Binder edits against a halobacterial ribosomal-protein-alanine N-acetyltransferase

The target is ribosomal-protein-alanine N-acetyltransferase from Halobacteria, possibly a single domain of it.

Target sequence: MTVRAATRADLPALRALHGLLDAPVPDLFDDLPPGVTLVSTADGVPVGYIHSFTGEVAHVAELVVAPAHRREGRGRRLFLAVLARLRREGCRAAELVVAAENTSAQALYEELGFAADERLEDYYGSADGAEVGDAVRYRLQL

Starting minibinder: MTAEEVKKEIKKLYEEGRYEDVIKLVKDYKRSKPPEEDYKEVIRFVIWNLPNFPFYGLFPLNVKN

Co-folded model of the target and the binder:
């Protein structure tokens, strides 16, 4: 179980994993996008990824683990790895946005050191990826 | 607004350093329920044509793990 930076050779696997998301960033892996993409591998094959856009405040956008490899701690390892990489890239903070109703995800991000920064009213449309209503922006100083 | 008009306004706001206004414009455009291909075109434009653009809450964290 290895975490490493993505390469162009990973693009077919990244596209397949990307297709598992309900409301993915459109066409994110047509090529390697700007920012940081890390993959989790099993026997050299990508079975999960995390992607963050970079900047002064980095924006964590997608986290995917293939169904057969879930509940093995790959998601947490990917998250910790991307935060370490963003710190090395010189980002001052990381942020993410999560549905206000998703209290289990919020608790996880708080455990990782994120704190709620702003409530975003009516962030989701009525049928926007099955999420509705408000979101909360979380930030972590790096 | 058309995708071309939206991209033109995004570029203008970006060049002026008004990044939160870009985010608001993109969110407002999505809420207007444009054709799916037009929305994707605008998103591709933001990702690939605006170097170092800060993505302040433009996308929620989307998770399958």
């Amino acid at each position: 179980m290895t975490v490493r930076a993505a390469t162009r050779a990973d693009l077919p696997a990244l596209r397949a994993l990307h297709g598992l998301l309900d409301a993915p960033v459109p066409d994110l892996f047509d090529d390697l996008p700007p920012g940081v993409t890390l993959v989790s591998t099993a026997d050299g094959v990508p079975v999960g990824y995390i992607h963050s856009f970079t900047g002064e405040v980095a924006h964590v956008a997608e986290l995917v683990v293939a169904p057969a490899h879930r509940r093995e701690g790959r998601g947490r390892r990917l998250f910790l790895a991307v935060l370490a990489r963003l710190r090395r890239e010189g980002c001052r903070a990381a942020e993410l946005v999560v549905a206000a109703e998703n209290t289990s995800a919020q608790a996880l991000y708080e455990e990782l050191g994120f704190a709620a920064d702003e409530r975003l009213e009516d962030y989701y449309g009525s049928a926007d990826g099955a999420e509705v209503g408000d979101a909360v922006r979380y930030r972590l100083q790096l | 607004m058309t995708a071309e008009e939206v991209k033109k306004e995004i570029k203008k706001l970006y060049e002026e350093g008004r990044y939160e206004d870009v985010i608001k414009l993109v969110k407002d455009y999505k809420r207007s329920k444009p054709p799916e291909e037009d929305y994707k075109e605008v998103i591709r434009f933001v990702i690939w044509n605006l170097p170092n653009f800060p993505f302040y809450g433009l996308f929620p964290l989307n998770v399958k793990n």

All structures and binding outcomes here are computed predictions, not laboratory measurements.

1. With the starting design as the baseline, is F55M predicted to help, hurt or be neutral? Result: It helps greatly. In a binder loop, Met55 rests against target Phe53 and His59, as Phe55 did, but without the backbone hydrogen bond to His59. Binder Lys27 gains a hydrogen bond to the target's Tyr123 backbone and Lys40 a salt bridge to target Asp27, while binder Gly57 loses its hydrogen bonds. A flexible side chain may let the binder settle better, though the contacts do not establish why. This variant becomes the baseline.

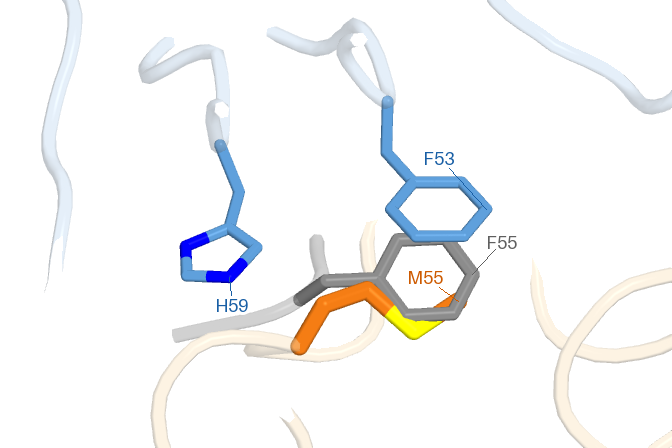
F55M beside target Phe53 and His59, with the old side chain gray, the new one orange and target residues blue. Only one of the repeated predictions is pictured each time, with dashes for its possible hydrogen bonds; the text counts only contacts that most of the models share.

2. Does G57Y + L61V give better predicted affinity than the baseline? Result: No, far poorer. Binder Leu61 nestles among target Val60, Ala61, Glu62, Phe79, Leu96 and Tyr109, and the shorter valine no longer reaches Ala61, Glu62 or Phe79. Binder Tyr57 adds a backbone hydrogen bond to target Tyr123. Underfilling a largely hydrophobic pocket is a plausible cost, but so is losing a flexible glycine.

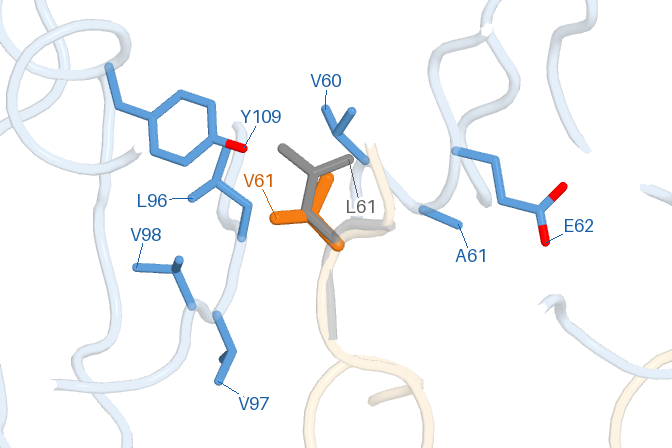
L61V among target Val60, Ala61, Glu62, Leu96 and Tyr109.

3. A colleague expects N62S + N65K to bind more poorly than the baseline. Does the prediction agree? Result: Yes, by a wide margin. Binder Ser62 keeps the hydrogen bonds of Asn62 but loses its packing against target Leu21. Binder residue 65, now lysine, leaves target Leu63 and Val65 for Asp22, and the neighbouring Lys64 loses its salt bridge to that aspartate. The lysines may compete for it, although either edit could be responsible.

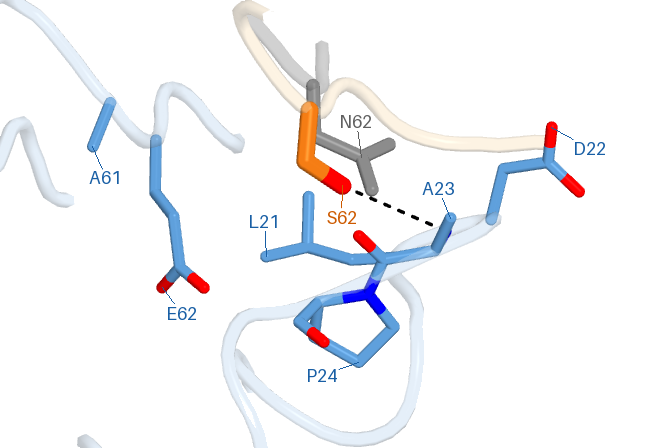
N62S near target Leu21, Asp22, Ala23 and Ala61.

4. Is predicted binding preserved, improved or reduced following I47F + P60I? Result: Sharply reduced. In the baseline, binder Ile47 touches target Pro34 and Phe53, and binder Pro60 lies against target Val97, Tyr123 and Tyr124. Neither new residue can be placed reliably, so their contacts offer no explanation. Crowding by the ring and loss of proline's stiffness are only possibilities.

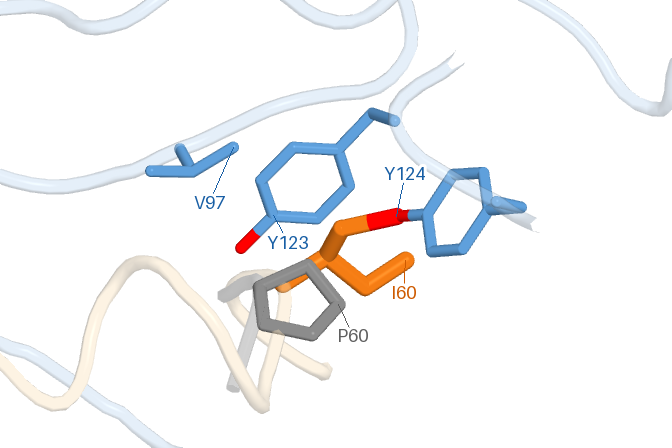
P60I with target Val97, Tyr123 and Tyr124.

5. How does R44F + L58F rate in the prediction: helpful, harmful or neutral? Result: Very harmful. Arg44, on the binder's third helix, forms salt bridges with target Asp27 and Asp30, whereas phenylalanine finds no lasting contact. Binder residue 58 only grazes target Tyr123 before and after, and binder Tyr56 loses contacts with target Val97 and Arg137. Removing a positive charge from beside an acidic loop is a likely cause, though it is not isolated.

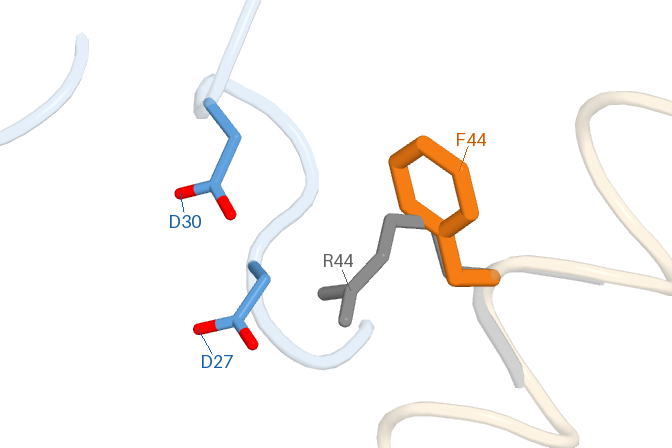
R44F with target Asp27 and Asp30.

6. Is computed affinity better with W48R than with the baseline? Result: No, about equal. Binder Trp48 lies along the target loop from Asp31 to Pro34. Arginine still touches Pro34 and hydrogen-bonds to the backbone of Asp31 and Leu32, which may offset the lost ring packing. Binder Ile47 also parts from target Pro34, with no evident net cost. The baseline keeps Trp48.

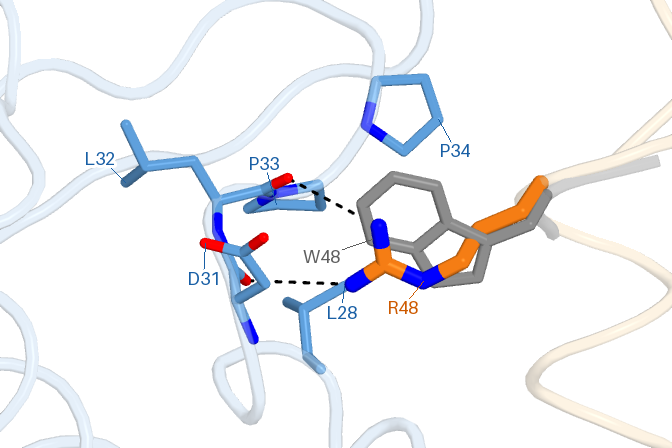
W48R alongside target Asp31, Leu32, Pro33 and Pro34.

7. Is it true, as a colleague thinks, that L58M + K64T weakens modelled binding? Result: Yes, greatly. In the binder's strand, Thr64 keeps the backbone pairing with target Leu63 and Val65, adds contact with Leu20 and hydrogen-bonds to Arg70, but gives up the salt bridge to target Asp22. Binder Met58 only brushes the target. The missing charge may matter, though binder Lys27 and Lys40 also lose polar links and the edits cannot be separated.

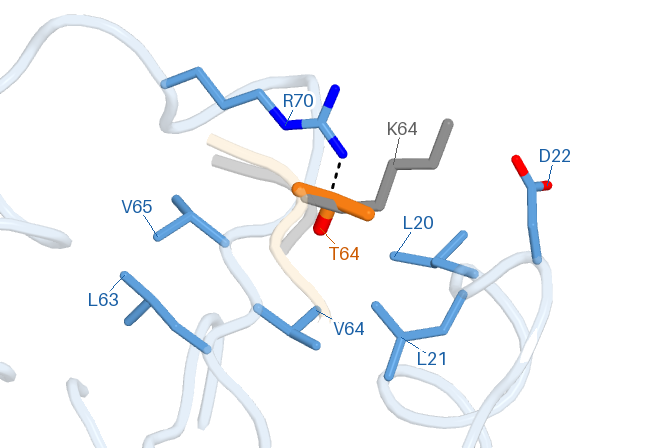
K64T near target Leu20, Leu21, Asp22 and Arg70.

8. Should I47L be expected to help, hurt or leave binding alone? Result: It hurts. On the binder's third helix, Leu47 keeps contact with target Phe53 but not Pro34. That contact also disappears harmlessly with W48R, so it is an incomplete explanation. Since leucine and isoleucine are the same size, shape may be what counts, perhaps branching close to the backbone.

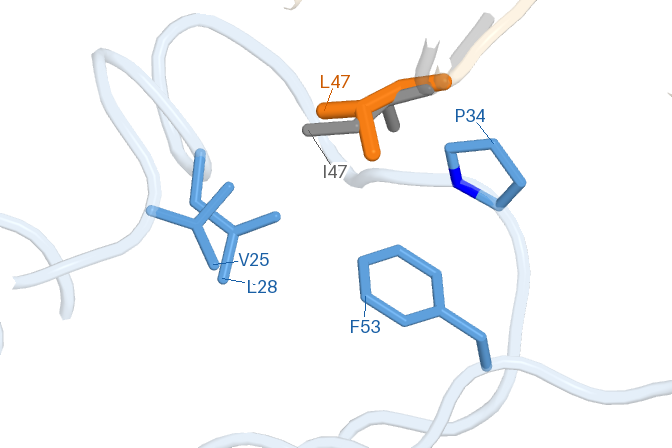
I47L with target Val25, Leu28, Pro34 and Phe53.

9. Does M55R + G57D raise predicted affinity above the baseline's? Result: No, it falls far below. Binder Arg55 fails to hold methionine's place against target Phe53 and His59. Binder Asp57 gains a salt bridge to target Arg137 and a backbone hydrogen bond to Tyr123, yet these do not rescue the variant. The lost nonpolar packing may outweigh them, or the loop may need its glycine.

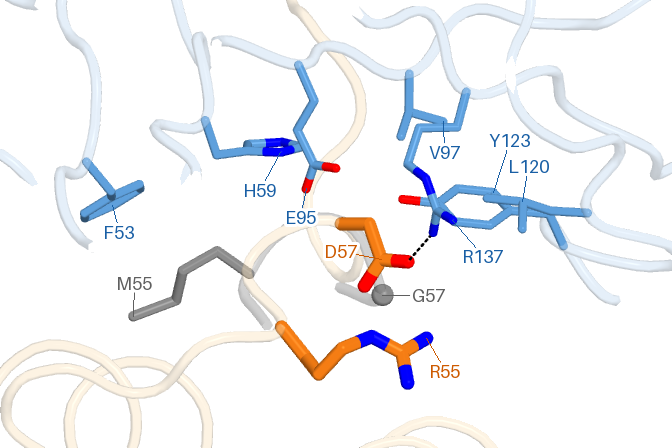
M55R + G57D with target Phe53, His59, Tyr123 and Arg137.

10. A colleague suspects that Y56Q + K64F binds less well than the baseline. Is that the prediction? Result: Yes, much less well. Binder Tyr56 contacts target Glu95, Val97, Leu120 and Arg137, with hydrogen bonds to Arg137 and, through its backbone, Tyr123. Glutamine touches only target Val57 and Glu95. Binder Phe64 trades target Leu21 and the Asp22 salt bridge for Leu20, Val64 and Pro67. Both edits remove polar links, so either could contribute.

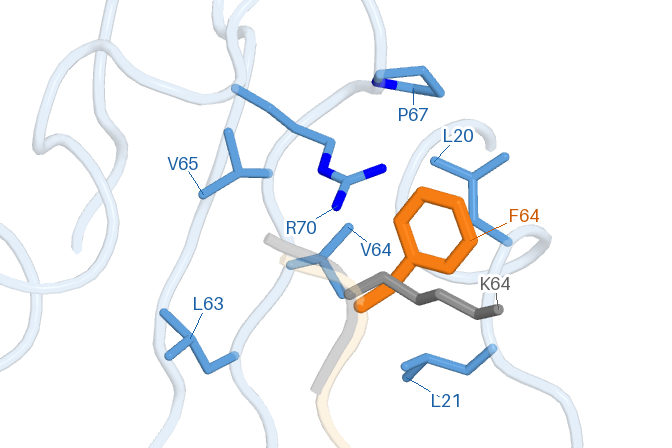
K64F near target Leu20, Leu21, Val64 and Pro67.

11. Following K40R, is modelled binding preserved, improved or reduced? Result: Preserved. On the binder's third helix, arginine does what lysine does, lying against target Pro26 and Asp27 and forming a salt bridge with the latter. Either long, positive side chain seems to suit this acidic spot. Lys40 stays in the baseline.

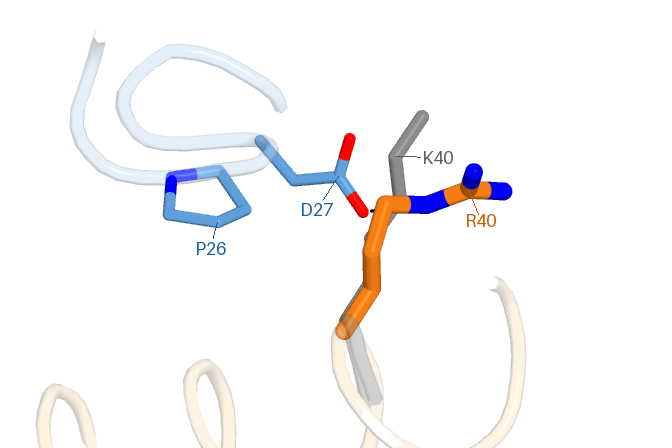
K40R beside target Pro26 and Asp27.

12. Rate the predicted effect of Y56T + F59L: helps, hurts or neutral? Result: It hurts badly. Binder Thr56 hydrogen-bonds to target His59 and Glu95, but lacks tyrosine's contacts with Val97 and Leu120 and its hydrogen bond to Arg137. Binder Leu59 keeps target Val25 and adds Phe53 and His59. This points toward the lost tyrosine ring as the cost, without clearing F59L.

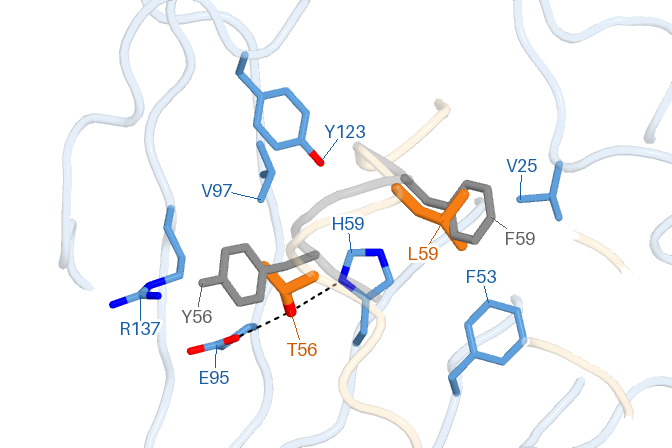
Y56T + F59L with target Val25, Phe53, His59, Glu95, Val97 and Arg137.

13. Does I47E offer better computed affinity than the baseline? Result: No, much poorer. Binder Glu47 still touches target Phe53 but leaves Pro34, and a new hydrogen bond from binder Asn52 to the target's Glu56 backbone does not compensate. A carboxylate is probably costly to pull out of water against this nonpolar patch, especially on an acidic target.

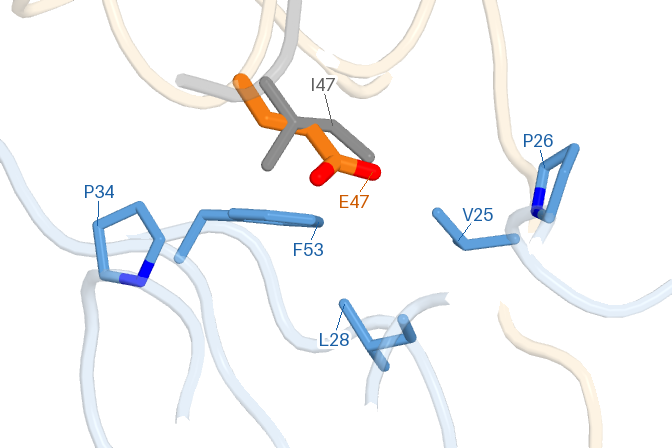
I47E with target Val25, Pro26, Leu28, Pro34 and Phe53.

14. Does the prediction support a colleague who thinks M55Y + N65I binds more weakly than the baseline? Result: Yes, it does. Binder Tyr55 meets target Phe53 and His59 as methionine does, and binder Ile65 keeps target Leu63 and Val65 while adding Gly75. These contacts do not explain the decline. Binder Tyr56, however, loses target Val97 and its hydrogen bond to Arg137, so a ring at 55 may disturb its neighbour.

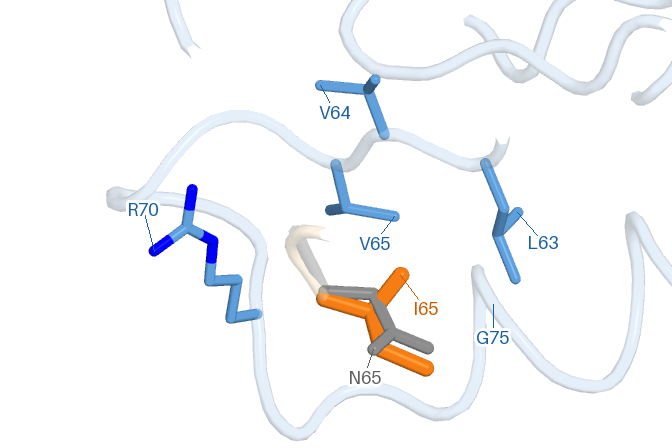
N65I near target Leu63, Val65 and Gly75.

15. Is binding expected to be preserved, improved or reduced by I47V + N62Q? Result: Improved. In the binder's strand, the longer Gln62 retains asparagine's hydrogen bonds and its contact with target Leu21, and now also presses against Ala23. Binder Val47 keeps target Phe53 but not Pro34, while binder Trp48 gains target Leu28. Glutamine's reach, valine's compact branched shape or both may be responsible. Both edits join F55M in the baseline.

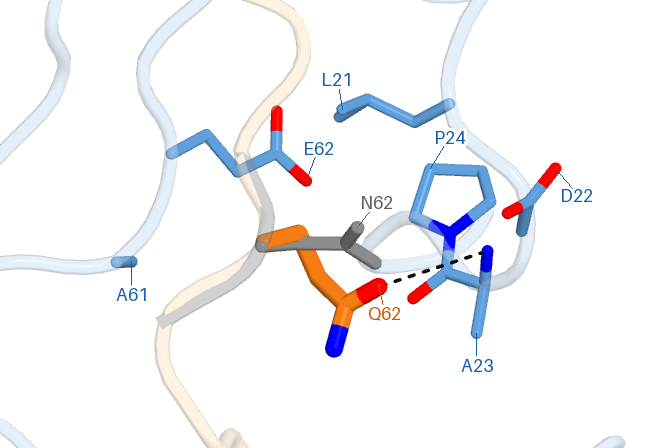
N62Q near target Leu21, Asp22, Ala23 and Ala61.

16. Against the new baseline, is F59I + P60K predicted to help, hurt or be neutral? Result: It hurts greatly. Binder Ile59 keeps target Val25 and adds Phe53. Binder Lys60 forms a salt bridge with target Glu131 but, of proline's partners Val97, Tyr123 and Tyr124, retains only Tyr124. Binder Tyr56 also slips off target Glu95 and Val97. Proline may hold this loop in shape, though its role is not tested alone.

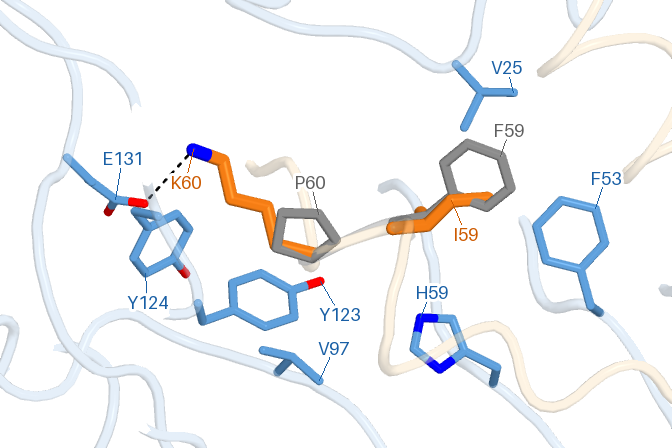
F59I + P60K with target Val25, Phe53, Val97, Tyr123, Tyr124 and Glu131.

17. Does K64I improve on the baseline's predicted affinity? Result: No, it is poorer. Binder Ile64 keeps the backbone pairing and the contact with target Leu21, and adds Val64 and Arg70, but cannot form the salt bridge to target Asp22. Binder Asn65 also loses target Leu63. As a lone edit, this suggests that extra nonpolar contact does not replace the charge pair.

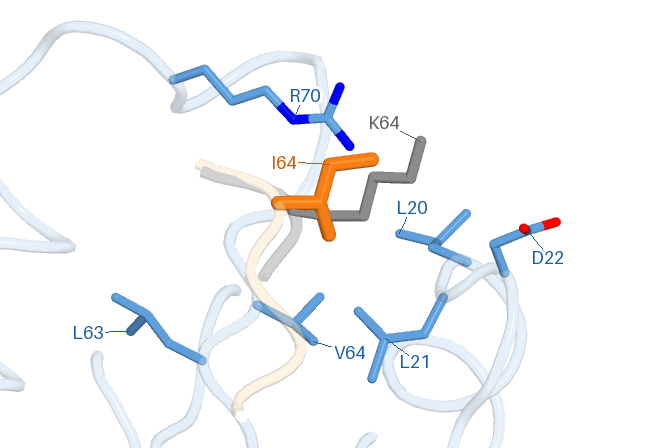
K64I near target Leu21, Asp22, Val64 and Arg70.

The best design overall carries F55M + I47V + N62Q and is predicted to bind far better than the start, with a confidently modelled interface.

Final sequence: MTAEEVKKEIKKLYEEGRYEDVIKLVKDYKRSKPPEEDYKEVIRFVVWNLPNFPMYGLFPLQVKN

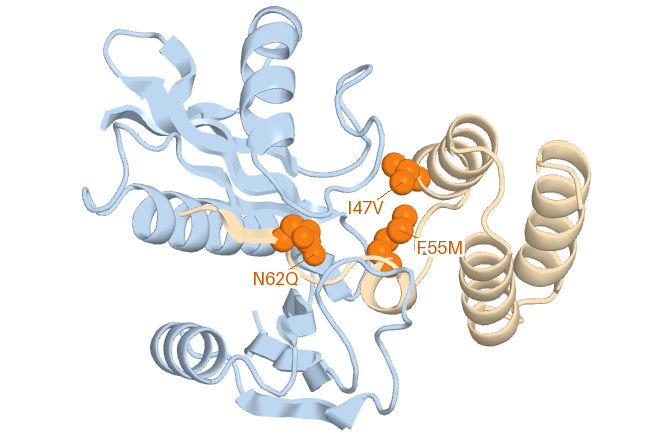
The whole final complex, with the target pale blue, the binder pale orange and the side chains changed by F55M + I47V + N62Q as orange spheres.

The predictions favor a binder whose C-terminal strand pairs with the backbone of target Ala61, Leu63 and Val65. Around that pairing they favor leucine at binder position 61 to fill the hydrophobic pocket, glutamine at 62 (tested only with Val47), and lysine at 64 facing target Asp22. In the preceding binder loop, Met55 has the clearest support, while Tyr56, Gly57, Phe59 and Pro60, like Leu61, look worth keeping on the evidence of paired edits.

On the binder's third helix, the predictions favor positive residues at 40 and 44 facing target Asp27, and valine or isoleucine at 47 against target Phe53. Binder position 48 accepts tryptophan or arginine. They disfavor leucine or glutamate at 47, an aromatic ring at 55, an uncharged residue at 64, and giving up the loop's packing in exchange for new salt bridges.